Designing a nanobody against a DUF493 domain-containing protein

The starting design is a nanobody modelled against a helix and neighbouring strand of its target, a DUF493 domain-containing protein from Gammaproteobacteria. All structures and outcomes here are computed, so every statement about binding is a prediction rather than a measurement.

Target sequence: MCAQEKPIIKFPCDYPIKVIGDATPEFSEHVESVMNRQVGVRKYRKLSEKLSKNNTWVASTFIIKATSEEQVMTLSNCLKDDKCVKMVI

Starting nanobody: QVQLVESGGGLVQPGGSLRLSCVASGFTDNGYSTNWFRQAPGKEREFVAGVTGDGSRKYYADSVKGRFTVSRDDAKNTVYLQMNSLKPEDTGVYYCKRPDDELGGPLWGQGTQVTVSS

A model of the two together, with the target as the first chain:
């Protein structure tokens, strides 16, 4: 079977999201602004952060207190809405 | 609203040290980066150093790596820039910057003068 399966998600829940982009202050400002505006400063935390082999990209993993699939989709779109962000998982 | 006030500038000889402070006042969440910029006469404002809102990452311009250190003390709502081994090329007005999502743009302090001269 080649199909990708998505888990059944019941909201509200703790939802992991990974944001990958440039290892620059502009990336950090953008991600903070989106997360603070869309989720709220006290409704998420950073679990981990990893730099690429050449320190040009960073991957930041957050856990958010998500209230709906729509919130998660909107958050992902807002995060992607800058060229400093390469991928949101 | 939030105000940023820089302090700690002054006149120093080459090789000397200064510590700048950026104090945020008002009702501000600590979830935002604070970045230091400087502007020499006749030049554009340039990035110097910064620290993320949670303190997990620090950034430095190549020209200051190994000489400058940025840090934050959230209890005092203050970000510091420790400047060591100062050179005449470090002369300029130093500004701190934070995002201000309520106003839709960045918040800048008024700046503090750093002069490195023999």
């Amino acid at each position: 079977m080649c199909a990708q399966e998505k888990p059944i998600i019941k909201f509200p829940c703790d939802y992991p999201i990974k944001v990958i982009g440039d290892a620059t202050p502009e990336f950090s400002e953008h991600v903070e602004s989106v997360m603070n505006r869309q989720v709220g400063v006290r409704k998420y935390r950073k679990l981990s952060e990893k730099l690429s082999k050449n320190n040009t990209w960073v991957a930041s993993t957050f856990i958010i207190k998500a209230t709906s699939e729509e919130q998660v989709m909107t958050l992902s779109n807002c995060l992607k809405d800058d060229k400093c962000v390469k991928m949101v998982i | 609203q939030v105000q940023l006030v820089e302090s700690g500038g002054g006149l120093v000889q080459p090789g000397g040290s200064l510590r700048l402070s950026c104090v945020a006042s008002g009702f501000t969440d600590n979830g935002y980066s604070t970045n230091w910029f400087r502007q020499a006469p006749g030049k554009e404002r340039e990035f110097v150093a910064g620290v993320t809102g949670d303190g997990s990452r620090k950034y430095y311009a190549d020209s200051v790596k190994g000489r400058f250190t940025v840090s934050r003390d959230d209890a005092k709502n203050t970000v510091y820039l420790q400047m060591n081994s100062l050179k005449p090329e470090d002369t300029g007005v130093y500004y701190c910057k934070r995002p201000d999502d309520e106003l839709g743009g960045p918040l800048w302090g008024q700046g503090t003068q750093v002069t490195v001269s023999s």

Residues are numbered sequentially along each chain, not by an antibody scheme. The binder's CDR1 runs along the target helix, meeting E29, E32 and N36, and reaches loop residue V41. CDR3 touches the same helix at E29 and S33. CDR2 spans the target's A23 to S28 stretch, E32, and strand residues K46, E49 and L51, while the binder's framework F47 rests against target P25.

Each candidate adds mutations to the baseline, the best design so far, and is compared with it.

1. What happens with N35R+D54Y? The predicted effect is strongly negative, and the model cannot place the binder reliably. In the baseline, binder N35 hydrogen-bonds to target E29 and binder D54 forms a salt bridge with target K46. Arginine could complement E29 but may be too long here, while tyrosine gives up the charge facing K46. Either could be responsible.

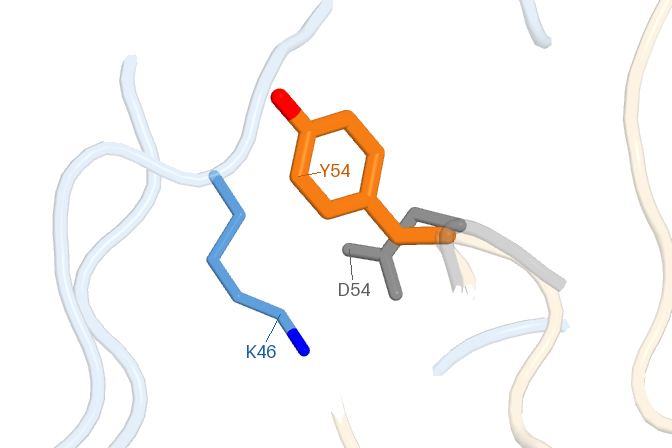
D54Y near target K46, overlaid on the baseline pose, with the old side chain gray, the new one orange and target residues blue. These views use one predicted model apiece and draw its polar contacts as dashes; only those that persist from model to model count as bonds in the text.

2. How does G53N+R57K fare? Its predicted effect is negative. In CDR2, the backbone hydrogen bond from G53 to target E32 gives way to simple contact, and lysine only grazes target E49 and L51, which R57 lay against. CDR1 shifts too: G31 and Y32 lose target N36, and Y32 replaces D29 against target V41. Binder P99 gains contact with E32, but the rearrangement apparently costs more than it returns.

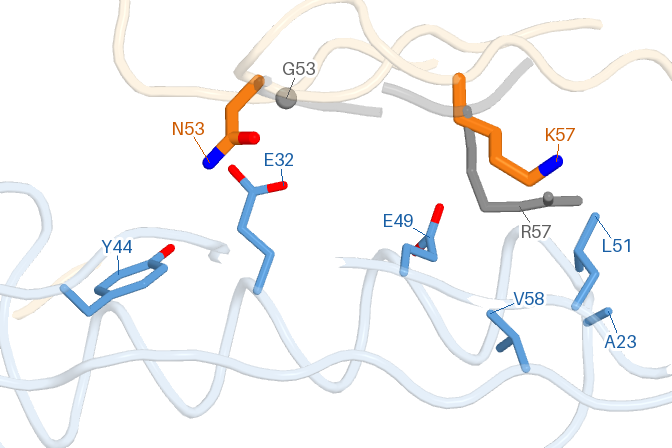
G53N and R57K with target residues including E32, E49 and L51.

3. What does S56R do? It has a large negative predicted effect, leaving no dependable pose. The CDR2 serine hydrogen-bonds to target K46. Arginine probably loses that bond and brings bulk and positive charge up to the lysine.

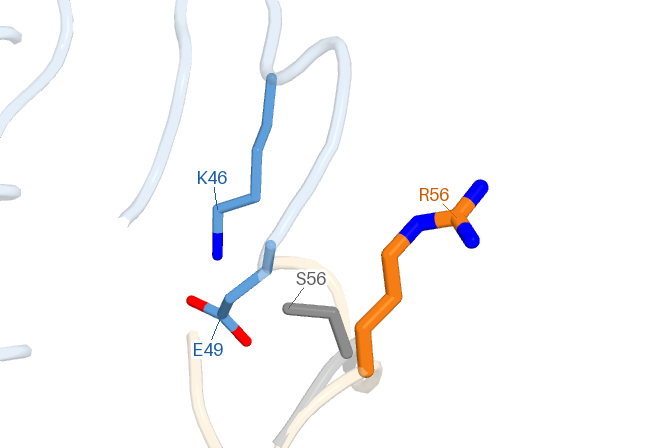
S56R near target K46 and E49, overlaid on the baseline pose.

4. What follows from S33D+S56A? The predicted effect is sharply negative, and the binder's placement becomes uncertain. Binder S33 hydrogen-bonds to target E32 through both backbone and side chain, so aspartate would set acid against acid. Alanine at 56 removes the hydroxyl that meets target K46. The two costs cannot be separated.

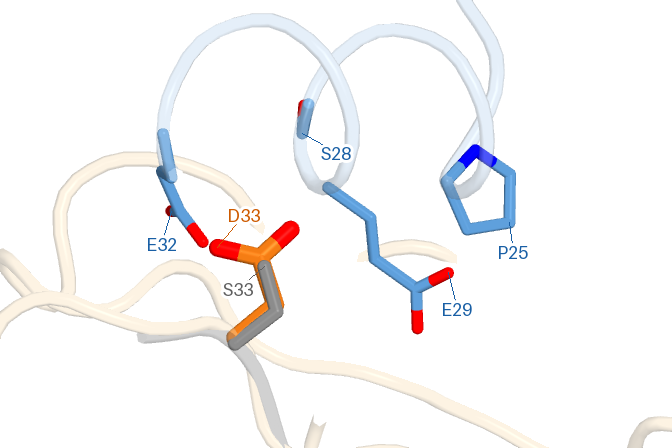
S33D near target S28, E29 and E32, overlaid on the baseline pose.

5. How does Y59V+D101G compare with the baseline? The predicted effect is heavily negative, with no trustworthy complex. Binder Y59 lies across target A23, T24 and P25, hydrogen-bonding to the T24 backbone and S28. Valine has neither its reach nor its hydroxyl. In CDR3, glycine also removes the side chain of D101, which hydrogen-bonds to target S33.

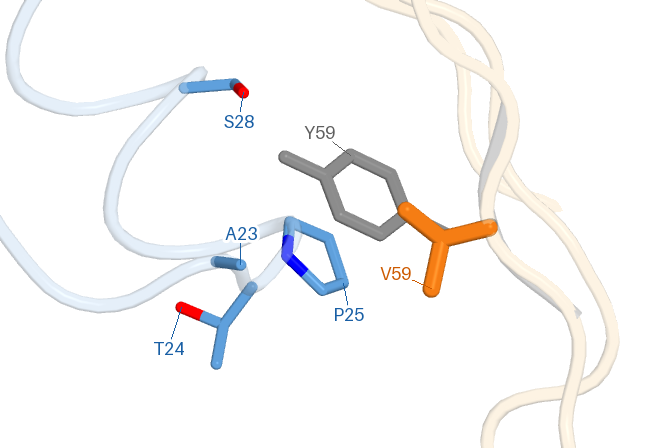
Y59V near target A23, T24, P25 and S28, overlaid on the baseline pose.

6. What comes of S56A+K97I? The model gives a strongly negative predicted effect and no settled pose. Isoleucine cannot make the salt bridge from CDR3's K97 to target E29, and alanine cannot make the serine's bond to target K46. Both mutations plausibly leave a target charge short of a partner.

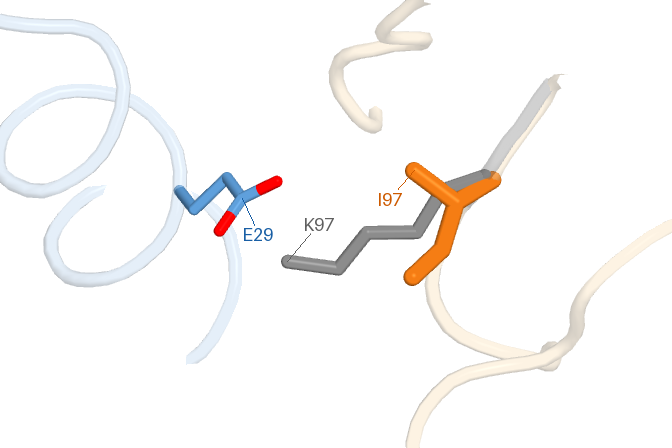
K97I near target E29, overlaid on the baseline pose.

7. How does the design respond to Y32S+S56M? The predicted effect is again very negative, and the docking is unreliable. Serine removes the ring that binder Y32 sets against target N36. Methionine offers target K46 a greasy chain in place of a hydroxyl. Either loss might loosen the interface.

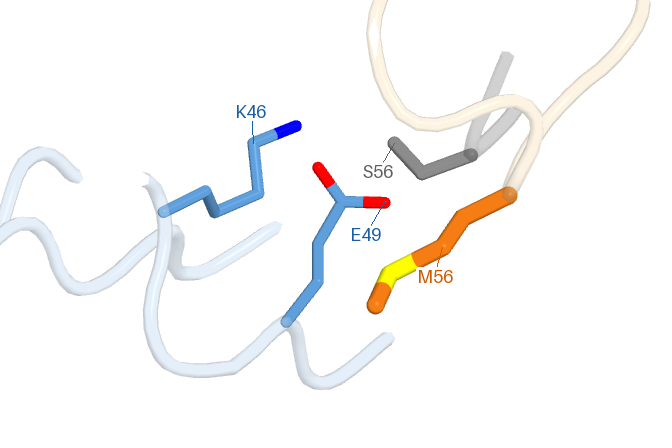
S56M near target K46 and E49.

8. What about G31S+N35R? This CDR1 pair has a large negative predicted effect and yields no credible pose. The G31 backbone hydrogen-bonds to target N36, and a side chain might restrict the shape that allows this. Arginine again replaces the compact partner of target E29. N35R is shared with candidate 1, which makes it suspect, though it is never tested alone.

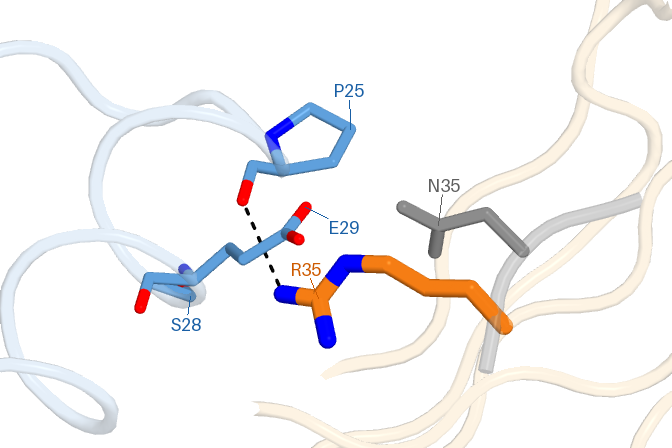
N35R near target P25, S28 and E29.

9. What does T52I change? The predicted effect is strongly negative, and the binder has no well-defined position. T52 in CDR2 only brushes target S28 and E32, so its contacts do not explain the size of the drop. A small polar residue may be needed to shape the loop or fit beside this polar surface.

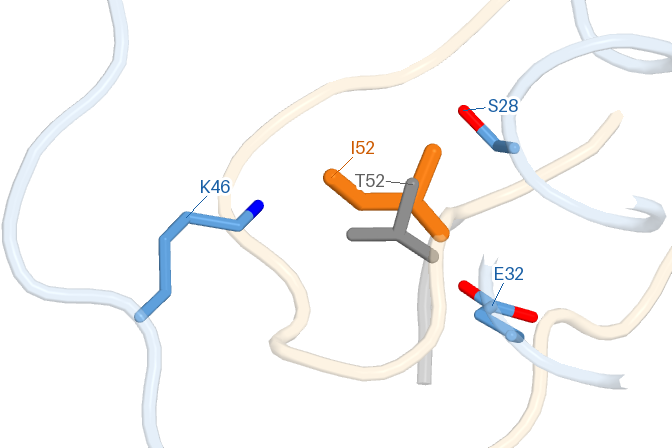
T52I near target S28, E32 and K46.

10. Where does D54W+Y59N lead? It leads to a severely negative predicted effect, without a reliable complex. Tryptophan replaces the acid paired with target K46 by a bulky ring. Asparagine at 59 is polar but probably too short to cover target A23 to P25 and reproduce the tyrosine's hydrogen bonds.

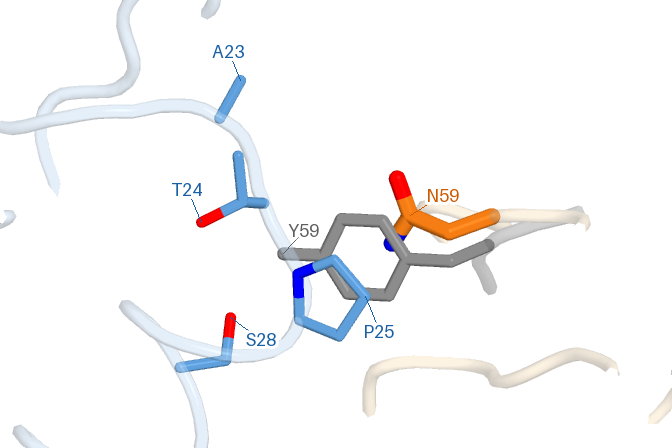
Y59N near target A23, T24, P25 and S28.

11. What is the result of L103R? The predicted effect is positive, and this candidate becomes the baseline. Neither residue at this CDR3 position keeps steady contact with the target, and binder D54 even loses its salt bridge to target K46. The contacts therefore do not explain the gain. Arginine might help indirectly, by offsetting the acidic residues beside it in the loop.

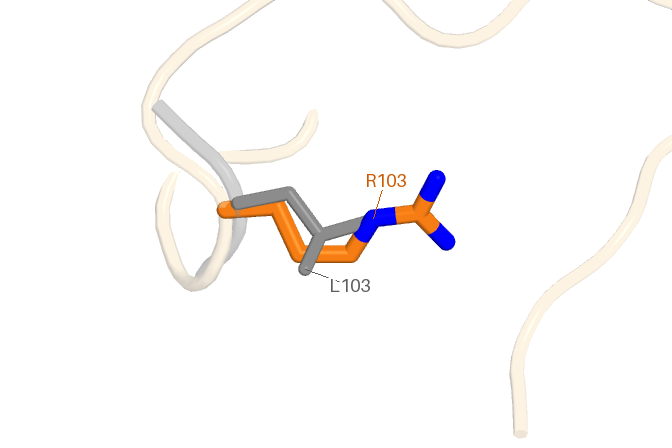
L103R, with no target residue close enough to draw.

12. How does K97E perform? Its predicted effect is strongly negative, with the pose left in doubt. The mutation turns the salt bridge with target E29 into a likely repulsion. Made alone, it supports the inference that binder position 97 needs its positive charge.

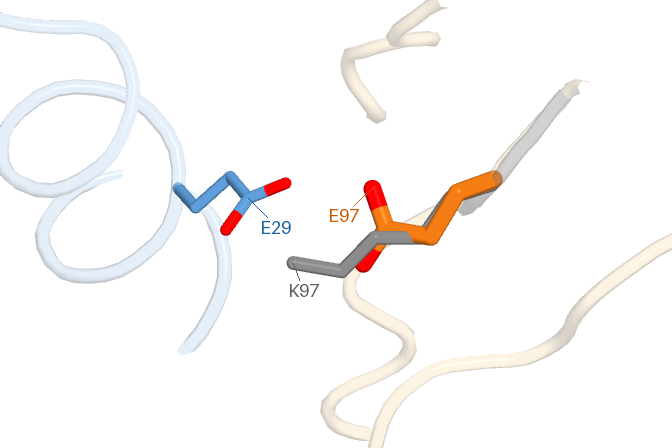
K97E near target E29, overlaid on the baseline pose.

13. What happens with S33K+Y59E? The predicted effect is markedly negative, and no convincing pose emerges. Lysine might seem a match for target E32, but binder position 33 already sits within a serine's reach of it and may lack room. Glutamate meanwhile removes the ring lying over target A23 to P25. The pair does not reveal which matters more.

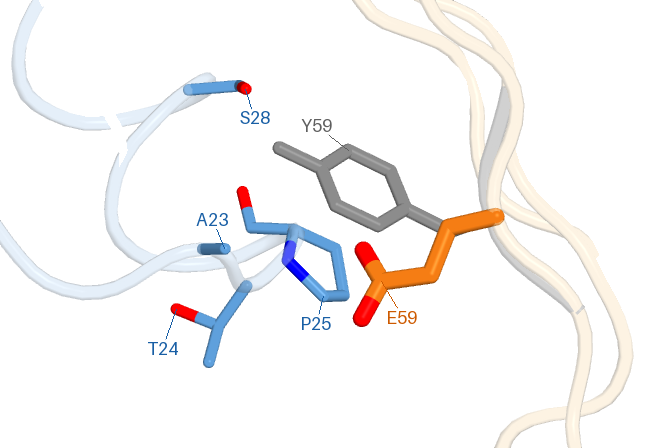
Y59E near target A23, T24, P25 and S28, overlaid on the baseline pose.

14. What does Y32I do? On its own it has a large negative predicted effect, and the model cannot settle the complex. Binder Y32 presents a broad, flat ring to target N36. A shorter, branched side chain probably cannot match that surface or support CDR1 in the same way.

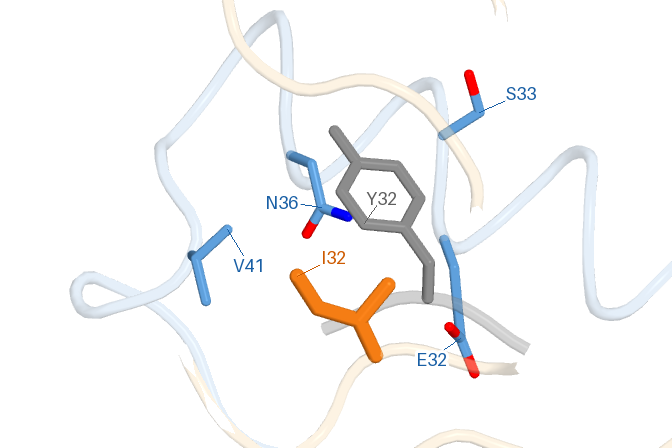
Y32I near target E32, S33, N36 and V41.

15. How does Y32L+S56G turn out? The predicted effect is deeply negative, again without a secure placement. Leucine is another nonaromatic substitute facing target N36, and glycine removes the hydroxyl that meets target K46. The result fits earlier losses at both binder positions without isolating either.

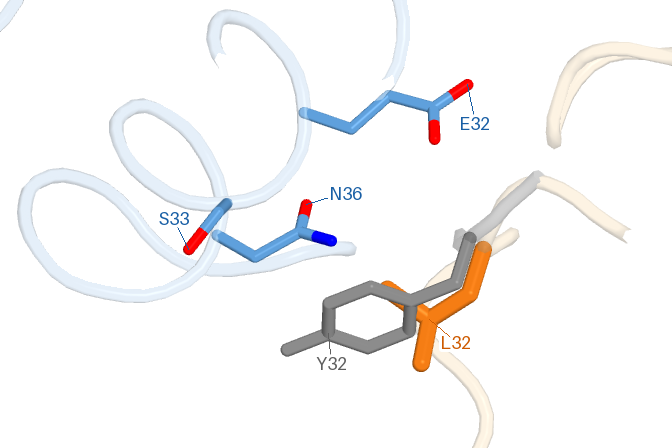
Y32L near target E32, S33 and N36, overlaid on the baseline pose.

16. What follows from K58T+P99R? The predicted effect is positive, and both mutations join L103R in the baseline. Binder P99 rested against target E29, whereas R99 reaches target S33 and hydrogen-bonds to it. Position 58 in CDR2 has no steady target contact before or after. The new bond, or positive charge near an acidic helix, may help, but neither mutation is tested separately.

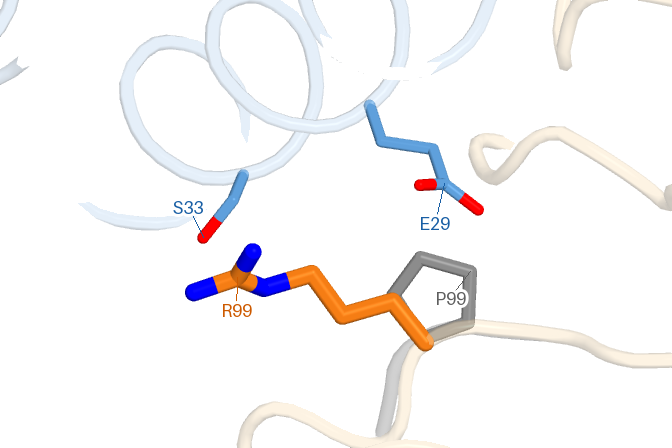
P99R near target E29 and S33.

17. What comes of Y32V+T52P? Here the predicted effect is strongly negative. Binder V32 only skims target E32 and N36, and P52 touches target S28 and E32 as lightly as threonine did. The unchanged binder Y59 loses its hydrogen bonds to target T24 and S28. Proline may distort CDR2, although losing the ring at 32 could also shift the binder.

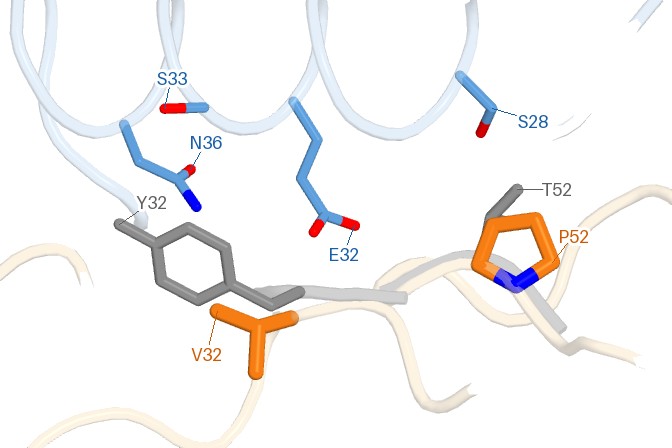
Y32V and T52P near target S28, E32, S33 and N36.

18. How does T34V+P106D fare? It has a positive predicted effect, and both mutations enter the baseline. Position 34 in CDR1 makes no steady target contact with either side chain. Nor did P106 in CDR3, while D106 brings a like charge near target E29, normally a drawback. The contacts do not account for the gain, which might come from better support of the binder's loops.

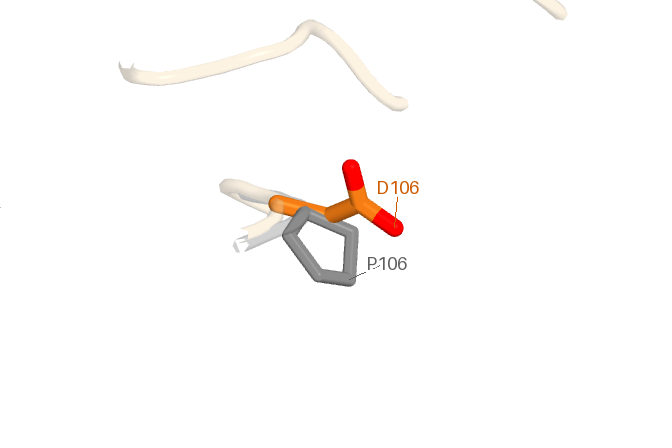
P106D, with no target residue close enough to draw.

19. What is the result of G55Y+R99W? The predicted effect is strongly negative, with no dependable pose. Binder G55 has no steady target contact, but its flexibility may let CDR2 turn. In this baseline, R99 only lightly touches target E29, H30 and S33, and tryptophan swaps its charge for a rigid ring. Either bulky substitution could disturb the fit.

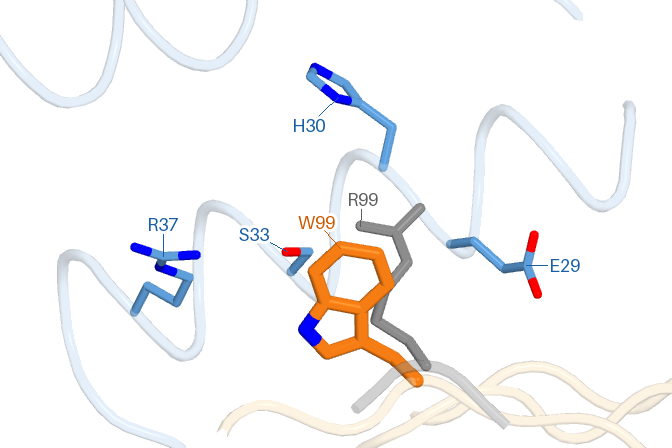
R99W near target E29, H30, S33 and R37, overlaid on the baseline pose.

The best design overall is candidate 18, carrying T34V+K58T+P99R+L103R+P106D. Its predicted effect relative to the start is strongly positive, and its interface is modelled with confidence.

Final nanobody: QVQLVESGGGLVQPGGSLRLSCVASGFTDNGYSVNWFRQAPGKEREFVAGVTGDGSRTYYADSVKGRFTVSRDDAKNTVYLQMNSLKPEDTGVYYCKRRDDERGGDLWGQGTQVTVSS

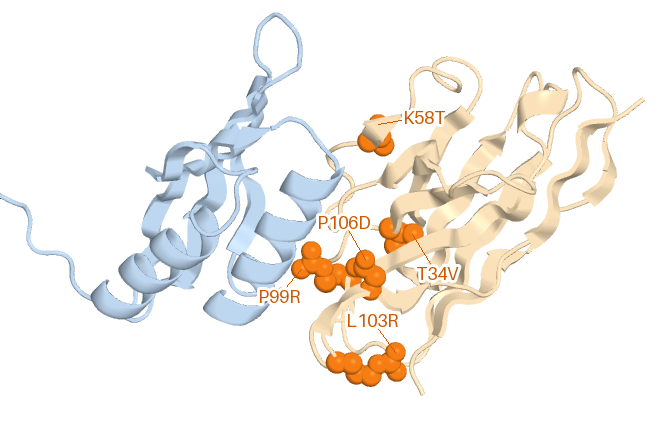
The final complex, with the target pale blue, the binder pale orange and side chains that differ from the start as orange spheres.

The predictions favor keeping compact polar partners along the target helix: binder S33 and the G53 backbone for E32, and binder N35 with positively charged K97 for E29. Further along, they favor the G31 backbone and aromatic Y32 at target N36, and D101 at target S33 and R37. Binder Y59, with both ring and hydroxyl, suits target A23 to S28, beside F47 on P25. At the strand, the favored arrangement has the small hydroxyl of binder S56 meeting K46 and R57 lying against L51, while the D54 salt bridge appears dispensable. Several of these preferences rest on paired mutations and remain tentative.

The predictions argue against an acid at binder position 97, arginine at 56, isoleucine at 52 and aliphatic replacements for Y32. They also discourage long side chains at 33 and 35, even when the charge looks complementary. They favor preserving the central contacts and varying positions around them, especially in CDR3.